The starting design is a helical minibinder of 79 residues, set against an antitoxin SocA-like Panacea domain-containing protein from Candidatus Thermoplasmatota.

Target sequence: MIPNAMNLRDALAYIAYKTGGTNPFRASRILVLANWLAQERLGRPLVRFKITGFEAGFAVEGLKPILDDPCFERVEGRKEIRWRCEPPRVEHGEILDEAIQIASGLDDLSLNRLIIRDARYRKLLEEGGFQ

Starting design: NIEELKKEIEKILKAFAKFFGDGFAKEFMEEYKEFLEEVKKNSAEDRKELLEEFMEKLEVLLEGAFDDDFDLEEFLKSQ

A model of the two together, with the target as the first chain:
């Protein structure tokens, strides 16, 4: 079986590298945007993950143990996470780049609202993530 | 014990304002109020379980926003 989804670690690493610094809140929203774009363009999500979700917001599960990787650097005094190693090679990085660009234009509240007000959010909550 | 659970949930929602901003915290407070209306339709035993589940989900969400050395229990004591 050839896996089609990139693992969550590589996706998170890519995001942390390309943004120059992120956090779990923003990275979670970027991951959802990327998967929605991929669903439109490829007919499938890029990354499999589960969420803990409310109507008002959500968190991607499983990020904390991933962030224990020493290539993830926490900026002291800031809640920012950077990837300090060679960036992982990812399929469809241009889709992740677009999701990153969409998020870069929005503050946290607006970014969250973009996700939770999208018609696709209800399905995401019902399914508990991307399988 | 239900009233204690409600107090703990409200403390967590107030912490949301510090880490996510007032607008974000307001939206969760509105969702909590709607949840409380649904909770009232249940037995006392079921209401406790629903509140515990709601609180646990909030804790997961809030802890997902912080670094590894954040202690939610210690933070709530300071509030």
């Amino acid at each position: 079986m050839i896996p089609n989804a990139m693992n969550l670690r590589d996706a998170l690493a890519y995001i942390a590298y390309k943004t120059g610094g992120t956090n779990p809140f923003r990275a979670s929203r970027i991951l959802v945007l990327a998967n929605w774009l991929a669903q439109e363009r490829l007919g499938r999500p890029l990354v499999r993950f589960k969420i803990t979700g409310f109507e008002a917001g959500f968190a991607v599960e499983g990020l904390k143990p991933i962030l224990d990787d020493p290539c993830f650097e926490r900026v002291e005094g800031r809640k920012e996470i950077r990837w300090r190693c060679e960036p992982p090679r990812v399929e469809h990085g241009e889709i992740l780049d677009e999701a990153i660009q969409i998020a870069s234009g929005l503050d946290d509240l607006s970014l969250n609202r973009l996700i939770i007000r999208d018609a696709r959010y209800r399905k995401l909550l019902e399914e508990g993530g991307f399988q | 014990n239900i009233e204690e659970l409600k107090k703990e949930i409200e403390k967590i929602l107030k912490a949301f304002a510090k880490f996510f901003g007032d607008g974000f915290a307001k939206e969760f407070m509105e969702e909590y109020k709607e949840f409380l209306e649904e909770v009232k339709k249940n037995s006392a035993e079921d209401r406790k379980e629903l509140l515990e589940e709601f609180m646990e989900k909030l804790e997961v969400l809030l802890e997902g926003a912080f670094d590894d050395d954040f202690d939610l229990e210690e933070f709530l004591k300071s509030q």

The binder lays its second and third helices over a target surface built from strands, a loop and neighboring helices. Binder Phe28, Phe54, Leu58 and Leu61 gather around the target's own Phe54, while binder Phe24 lies against target Phe25, Leu109 and Asn112. Salt bridges join binder Glu27 to target Arg113 and binder Asp68 to target Arg74. All structures here are models, and every effect on binding is a computed estimate that has not been tested by experiment. Each trial edits the best design so far, called the template.

Trial 1 is E27L, in the binder's second helix, where Glu27 pairs with target Arg113. Per the model, binding relative to the template moves sharply downward. The variant has no reliable pose from which to read contacts. Leucine cannot form a salt bridge, so losing the charge partner for Arg113 is the likely cost.

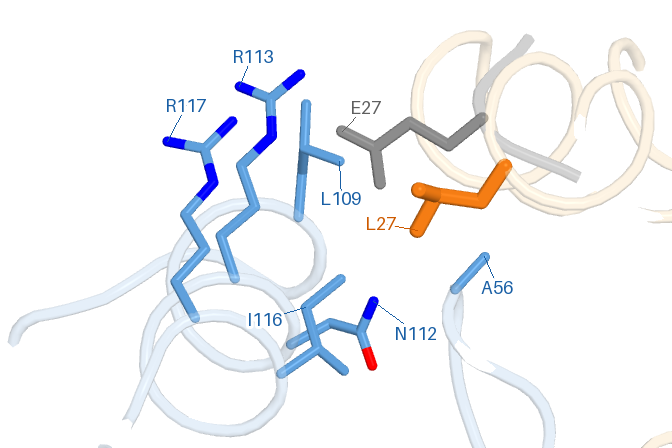
E27L overlaid on the template's pose near target Arg113 and Arg117, with the old side chain gray, the new one orange and target residues blue. These views use one predicted model apiece and draw its polar contacts as dashes; only those that persist from model to model count as bonds in the text.

Trial 2 makes D67P in the loop after the third helix, where Asp67 only grazes target Arg74. The binder bearing D67P is predicted to underperform the template by a wide margin. Its placement on the target becomes uncertain, which so faint a contact hardly explains. Proline removes a negative charge and restricts the backbone, and either could disturb the loop.

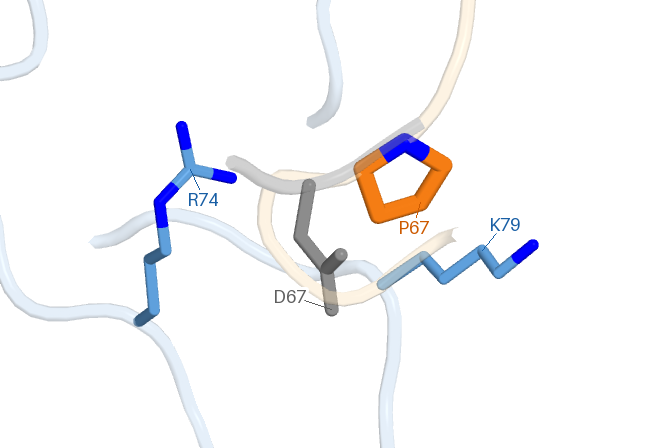
D67P overlaid on the template's pose, beside target Arg74 and Lys79.

Trial 3 is F28R. Binder Phe28, in the second helix, rests on target Phe54, Ala56 and Gly57. Modeling F28R suggests much poorer binding to the target, and no dependable complex emerges. Arginine probably brings a charge that is costly to bury into a spot suited to a flat, nonpolar ring.

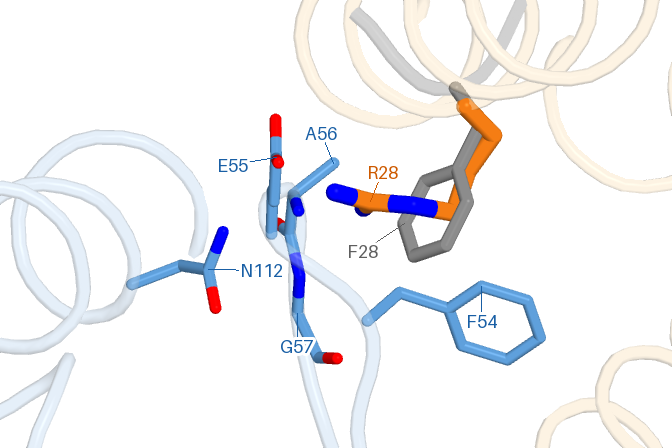
F28R overlaid on the template's pose, with target Phe54, Glu55, Ala56, Gly57 and Asn112.

Trial 4, F28G, takes the same ring off target Phe54, Ala56 and Gly57 and leaves no side chain. Judged against the template, the variant's predicted hold on the target is far looser. Again the model cannot place the binder with confidence. Since glycine adds no charge, the missing ring looks like the shared problem, though glycine may also weaken the helix.

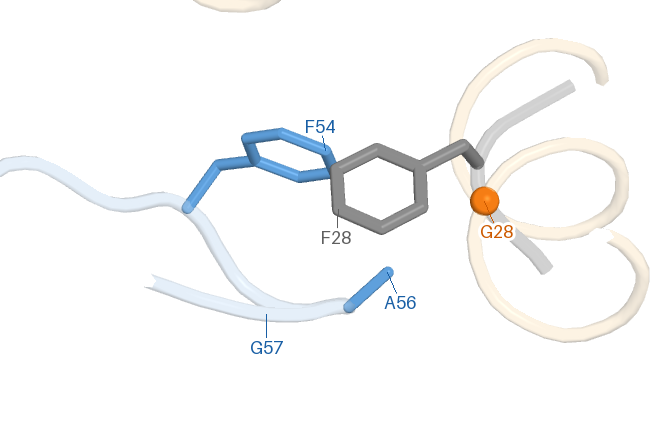
F28G with target Phe54, Ala56 and Gly57.

Trial 5 is K57Y, in the third helix. Binder Lys57 lies along target Thr52 and Phe54 and hydrogen bonds to the backbone of Gly53. Computed binding after K57Y falls steeply relative to the template, leaving no trustworthy pose. Lysine offers a slender nonpolar stem with a hydrogen bond donor at its tip, and a rigid tyrosine ring probably cannot do both jobs in the same space.

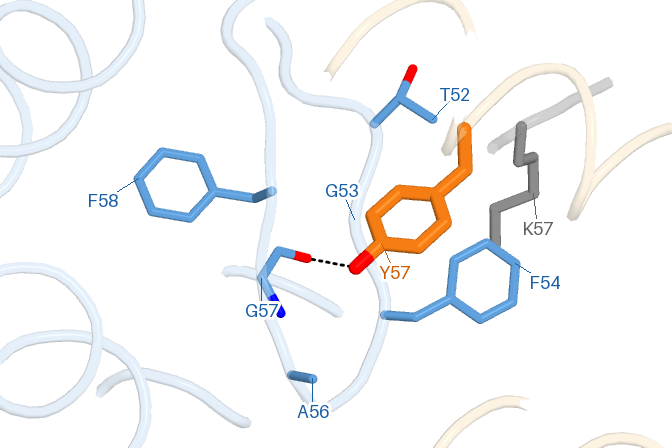
K57Y beside target Thr52, Gly53 and Phe54.

Trial 6 combines F20Y/L58W. Binder Phe20, in the first helix, brushes target Phe25, and Leu58, in the third, sits against target Phe54. The binder bearing both is expected to perform far worse than the template. Its position on the target is unresolved. Tryptophan may crowd the cluster around target Phe54, or the added hydroxyl at position 20 may be poorly accommodated; the pair cannot be separated.

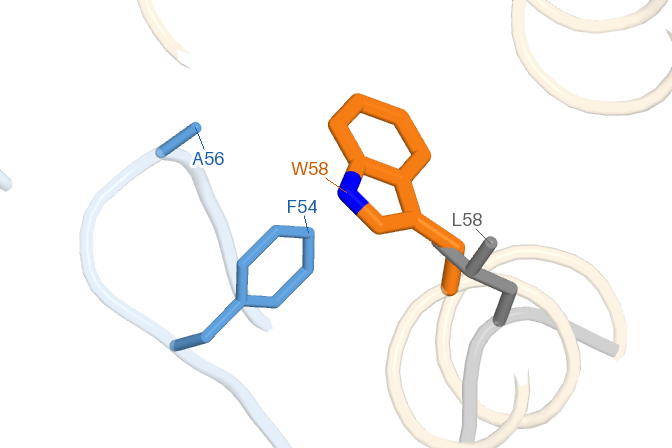
L58W with target Phe54 and Ala56.

Trial 7 is F54A/K57Q. Both original third-helix residues touch target Phe54, and Lys57 also reaches Thr52 and the Gly53 backbone. The calculation suggests much weaker binding than the template's, with no convincing docked arrangement. Alanine gives up an aromatic contact, and glutamine is shorter than lysine and uncharged. Either could account for the loss.

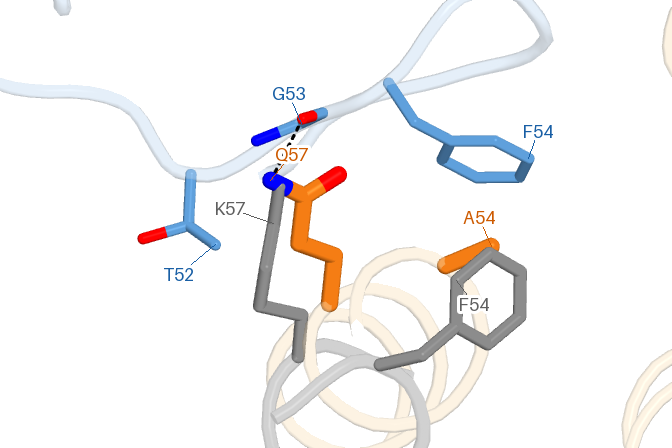
F54A/K57Q with target Thr52, Gly53 and Phe54.

Trial 8 is A65N, at the end of the third helix, where Ala65 has no consistent contact with the target. Judged against the template, the variant's modeled hold is far firmer. Asn65 lies against target Phe25 and hydrogen bonds to Arg29 and to the backbone of Phe58. An amide can both donate and accept hydrogen bonds, which seems to suit these polar groups beyond alanine's reach. A65N is carried forward in the new template.

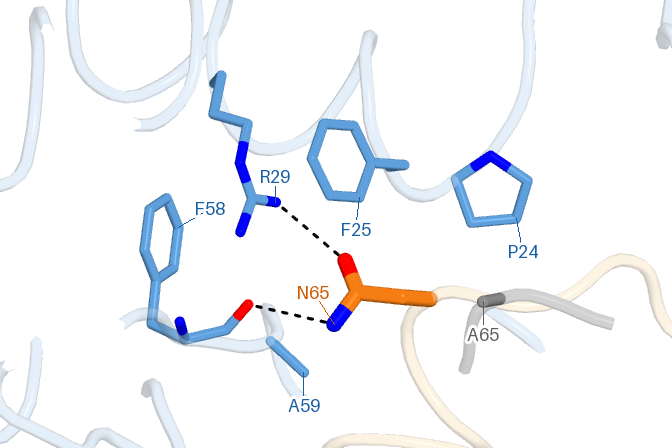
A65N among target Pro24, Phe25, Arg29, Phe58 and Ala59.

Trial 9 makes L58I/E63L in the third helix. Binder Leu58 contacts target Phe54, and the backbone of Glu63 hydrogen bonds to target Lys64. Per the model, binding moves well below that of the template. Ile58 still meets target Phe54, but Leu63 only skims Lys64, without the hydrogen bond. Removing an acid near that lysine may hurt, as may isoleucine's different shape, and neither edit is tested alone.

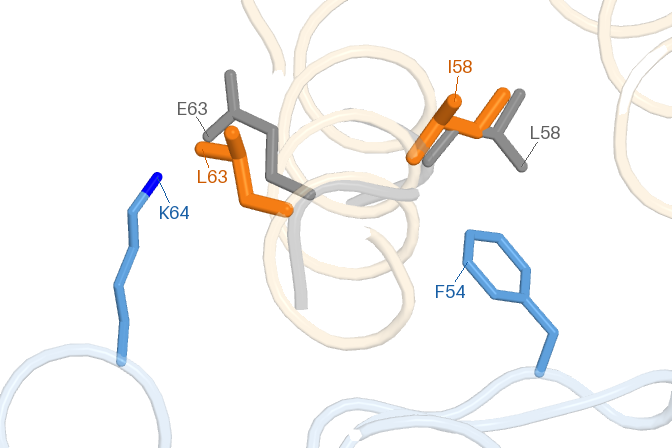
L58I/E63L with target Phe54 and Lys64.

Trial 10 is E38K/L61I. Binder Glu38, in the second helix, makes no lasting target contact, while Leu61, in the third, touches target Phe54 and Phe58 in the current template. The binder bearing the pair is predicted to outperform the template. Ile61 keeps those contacts and adds target Thr52 and Gly53, while Lys38 also stays clear of the target. Elsewhere, binder Glu27 now touches target Ala56, and the backbone of binder Phe66 bonds to target Lys64. Isoleucine may fit the strand surface better, but the charge reversal could contribute indirectly, so the credit stays with the pair. Both edits join the template.

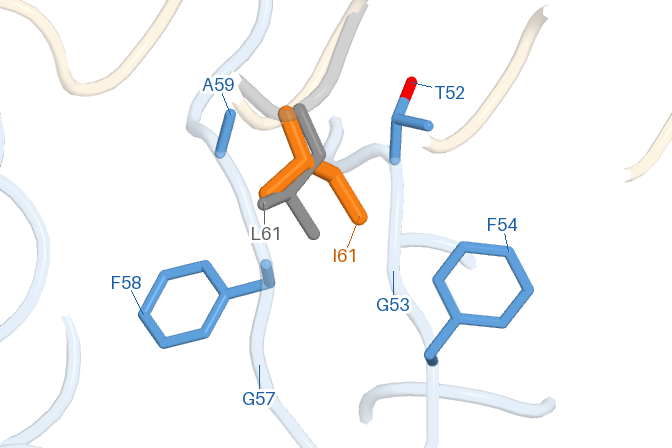
L61I against target Thr52, Gly53, Phe54, Phe58 and Ala59.

Trial 11 is E31D/F54Y. Binder Glu31, in the second helix, leans on target Phe54 and Glu55 and hydrogen bonds to the backbone of Glu55 and Ala56, despite sharing Glu55's charge. Binder Phe54 meets target Phe54. Modeling this pair suggests much poorer binding. Tyr54 retains the ring contact, but Asp31 loses the packing and the bond to Ala56 while staying near Glu55's charge. Binder Asp68 gains a salt bridge to target Arg74, though it also nears the target's like-charged Asp68. Aspartate's shorter reach is a plausible cause, but the tyrosine hydroxyl may share the blame.

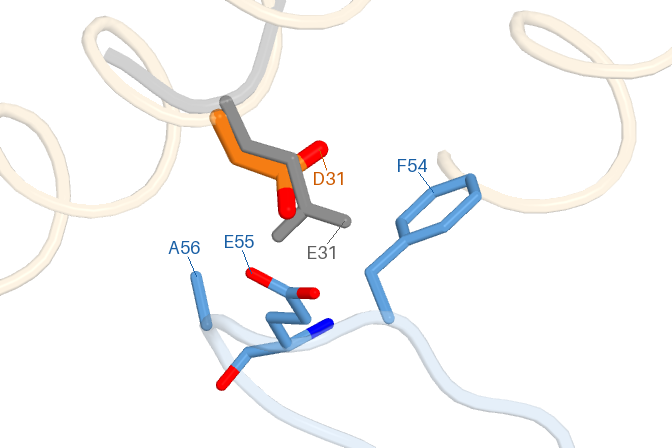
E31D beside target Phe54, Glu55 and Ala56.

Trial 12 is E31N alone, replacing the glutamate that rests on target Phe54 and Glu55 and bonds to the loop backbone. Against the template, the variant's predicted hold is looser. Asn31 keeps the backbone bonds, trades the repulsion from Glu55 for a hydrogen bond and touches Ala56. However, it no longer packs against target Phe54 or Glu55, and binder Glu27 loses its contact with Ala56. Both shorter replacements give up the same packing, which suggests that length matters more here than relieving the like charge.

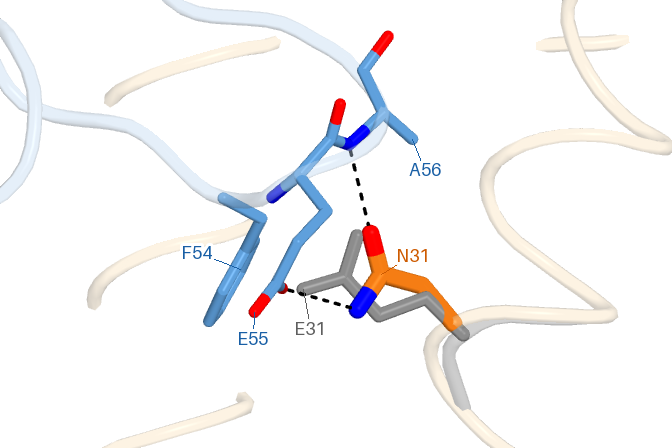
E31N beside target Phe54, Glu55 and Ala56.

Trial 13 is N65I. Binder Asn65 touches target Phe25 and bonds to Arg29 and the Phe58 backbone. Computed binding after N65I moves downward from the template's. Ile65 still touches Phe25 but cannot make the side-chain hydrogen bonds. Binder Ile61 shifts from target Gly53 to Ala59, and the contacts of binder Glu27 with Ala56 and binder Phe66 with Lys64 disappear. Asparagine's value therefore seems to lie in its polar bonds, beyond simply filling space.

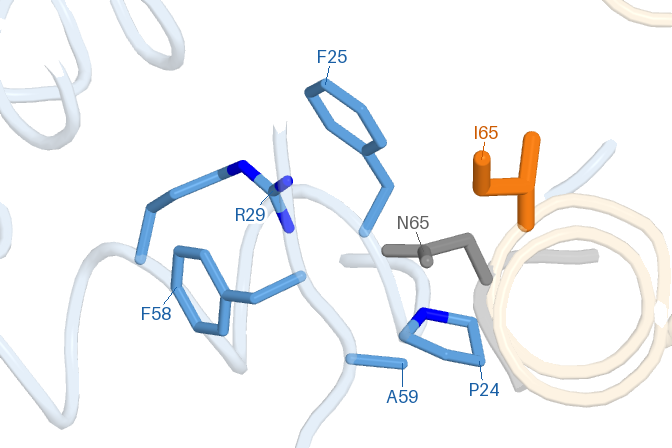
N65I among target Pro24, Phe25, Arg29, Phe58 and Ala59.

Trial 14 makes F28D, replacing the binder ring that covers target Phe54, Ala56 and Gly57. The binder bearing F28D is expected to fall far short of the template. The model settles on no credible binding mode. A positive residue, a negative one and glycine now give the same result, pointing to a need for nonpolar bulk at this position.

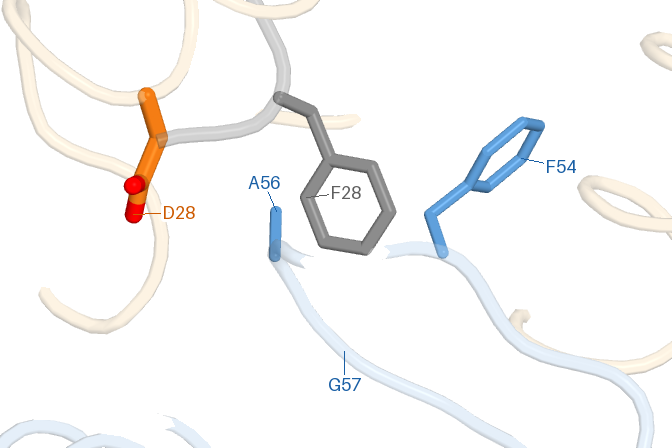
F28D overlaid on the template's pose, with target Phe54, Ala56 and Gly57.

Trial 15 is E27V. In the current template, binder Glu27 touches target Ala56 and forms salt bridges with Arg113 and Arg117. The calculation suggests much poorer binding to the target. Val27 preserves the Ala56 contact but loses the salt bridges. As with leucine, a nonpolar side chain appears unable to stand in for an acid facing these arginines.

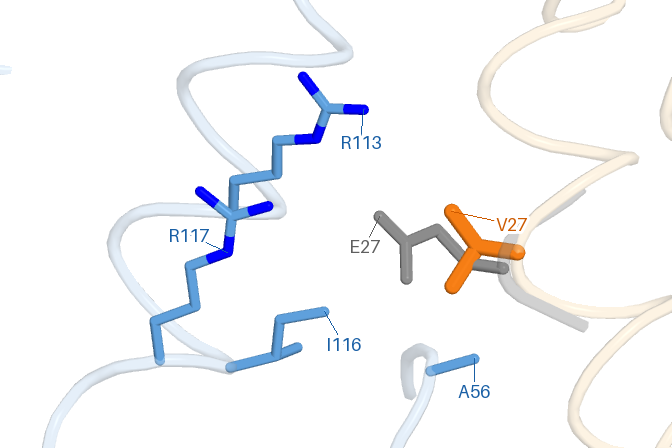
E27V with target Ala56, Arg113, Ile116 and Arg117.

Trial 16 combines K57F/L58Q. Both original binder residues lie against target Phe54, with Lys57 also touching Thr52 and bonding to the Gly53 backbone. Judged against the template, the variant's modeled hold is far looser, and its pose is too uncertain to interpret. Phenylalanine has no side-chain donor for Gly53, and glutamine puts a polar group into a nonpolar cluster. Either or both may be responsible.

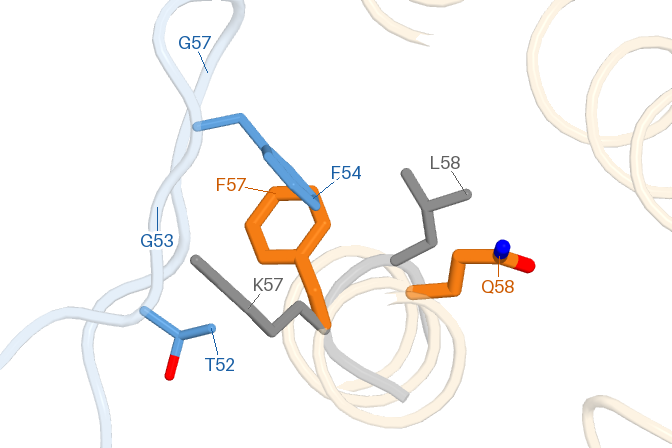
K57F/L58Q overlaid on the template's pose, with target Thr52, Gly53, Phe54 and Gly57.

Trial 17 is E27D/F66A. Binder Glu27 contacts target Ala56, Arg113 and Arg117, and Phe66, in the loop after the third helix, bonds through its backbone to target Lys64. Per the model, binding relative to the template moves upward. Asp27 keeps the Arg113 salt bridge but lets go of Arg117 and Ala56. Ala66 keeps the backbone bond, and binder Ile61 exchanges target Gly53 for Ala59. These contacts do not explain the gain, and neither edit can be credited alone, though the result fits a need for negative charge near Arg113. Both edits are kept.

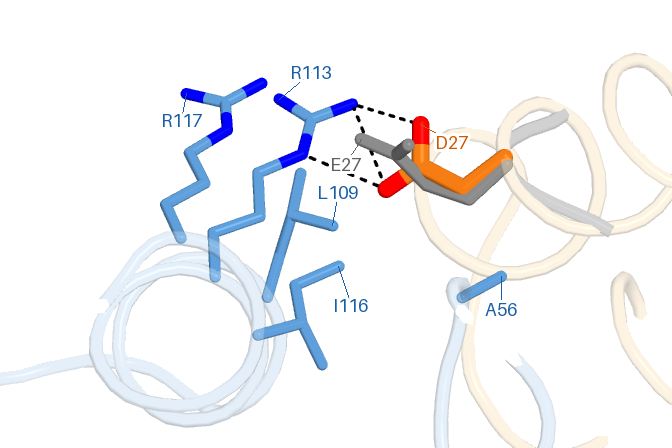
E27D with target Ala56, Leu109, Arg113, Ile116 and Arg117.

The best design overall carries E27D/E38K/L61I/A65N/F66A. Its interface is modeled with confidence, and it is predicted to bind far better than the starting design.

Final design: NIEELKKEIEKILKAFAKFFGDGFAKDFMEEYKEFLEKVKKNSAEDRKELLEEFMEKLEVILEGNADDDFDLEEFLKSQ

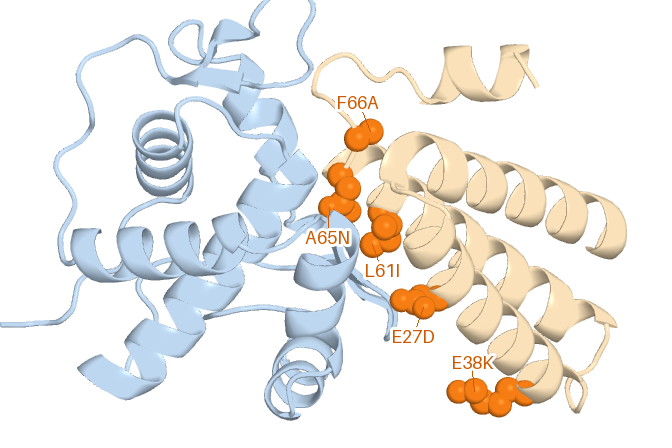
The whole final complex, with the target pale blue, the binder pale orange and side chains that differ from the start as orange spheres.

The predictions favor a binder that surrounds target Phe54 with nonpolar side chains. Phenylalanine at binder position 28 has the clearest support, while isoleucine at 61 arrives as part of a favorable pair. Binder Phe54 and Leu58 also look worth keeping, although they are only changed alongside other residues. Beside this cluster, the models prefer long, flexible side chains that both pack and bond to the target's backbone: lysine at 57 for Gly53, and glutamate at 31 for Glu55 and Ala56.

Around that center, the predictions favor asparagine at binder position 65, bonding to target Arg29 and the Phe58 backbone, and an acid at 27, facing Arg113. In the final model, the binder's acidic loop also pairs Asp67 with target Lys79, and Asp68 and Asp69 with Arg74. The changes to avoid, on these predictions, are charge or glycine at 28, nonpolar residues at 27 or 65, an aromatic ring at 57, a shorter side chain at 31 and proline at 67.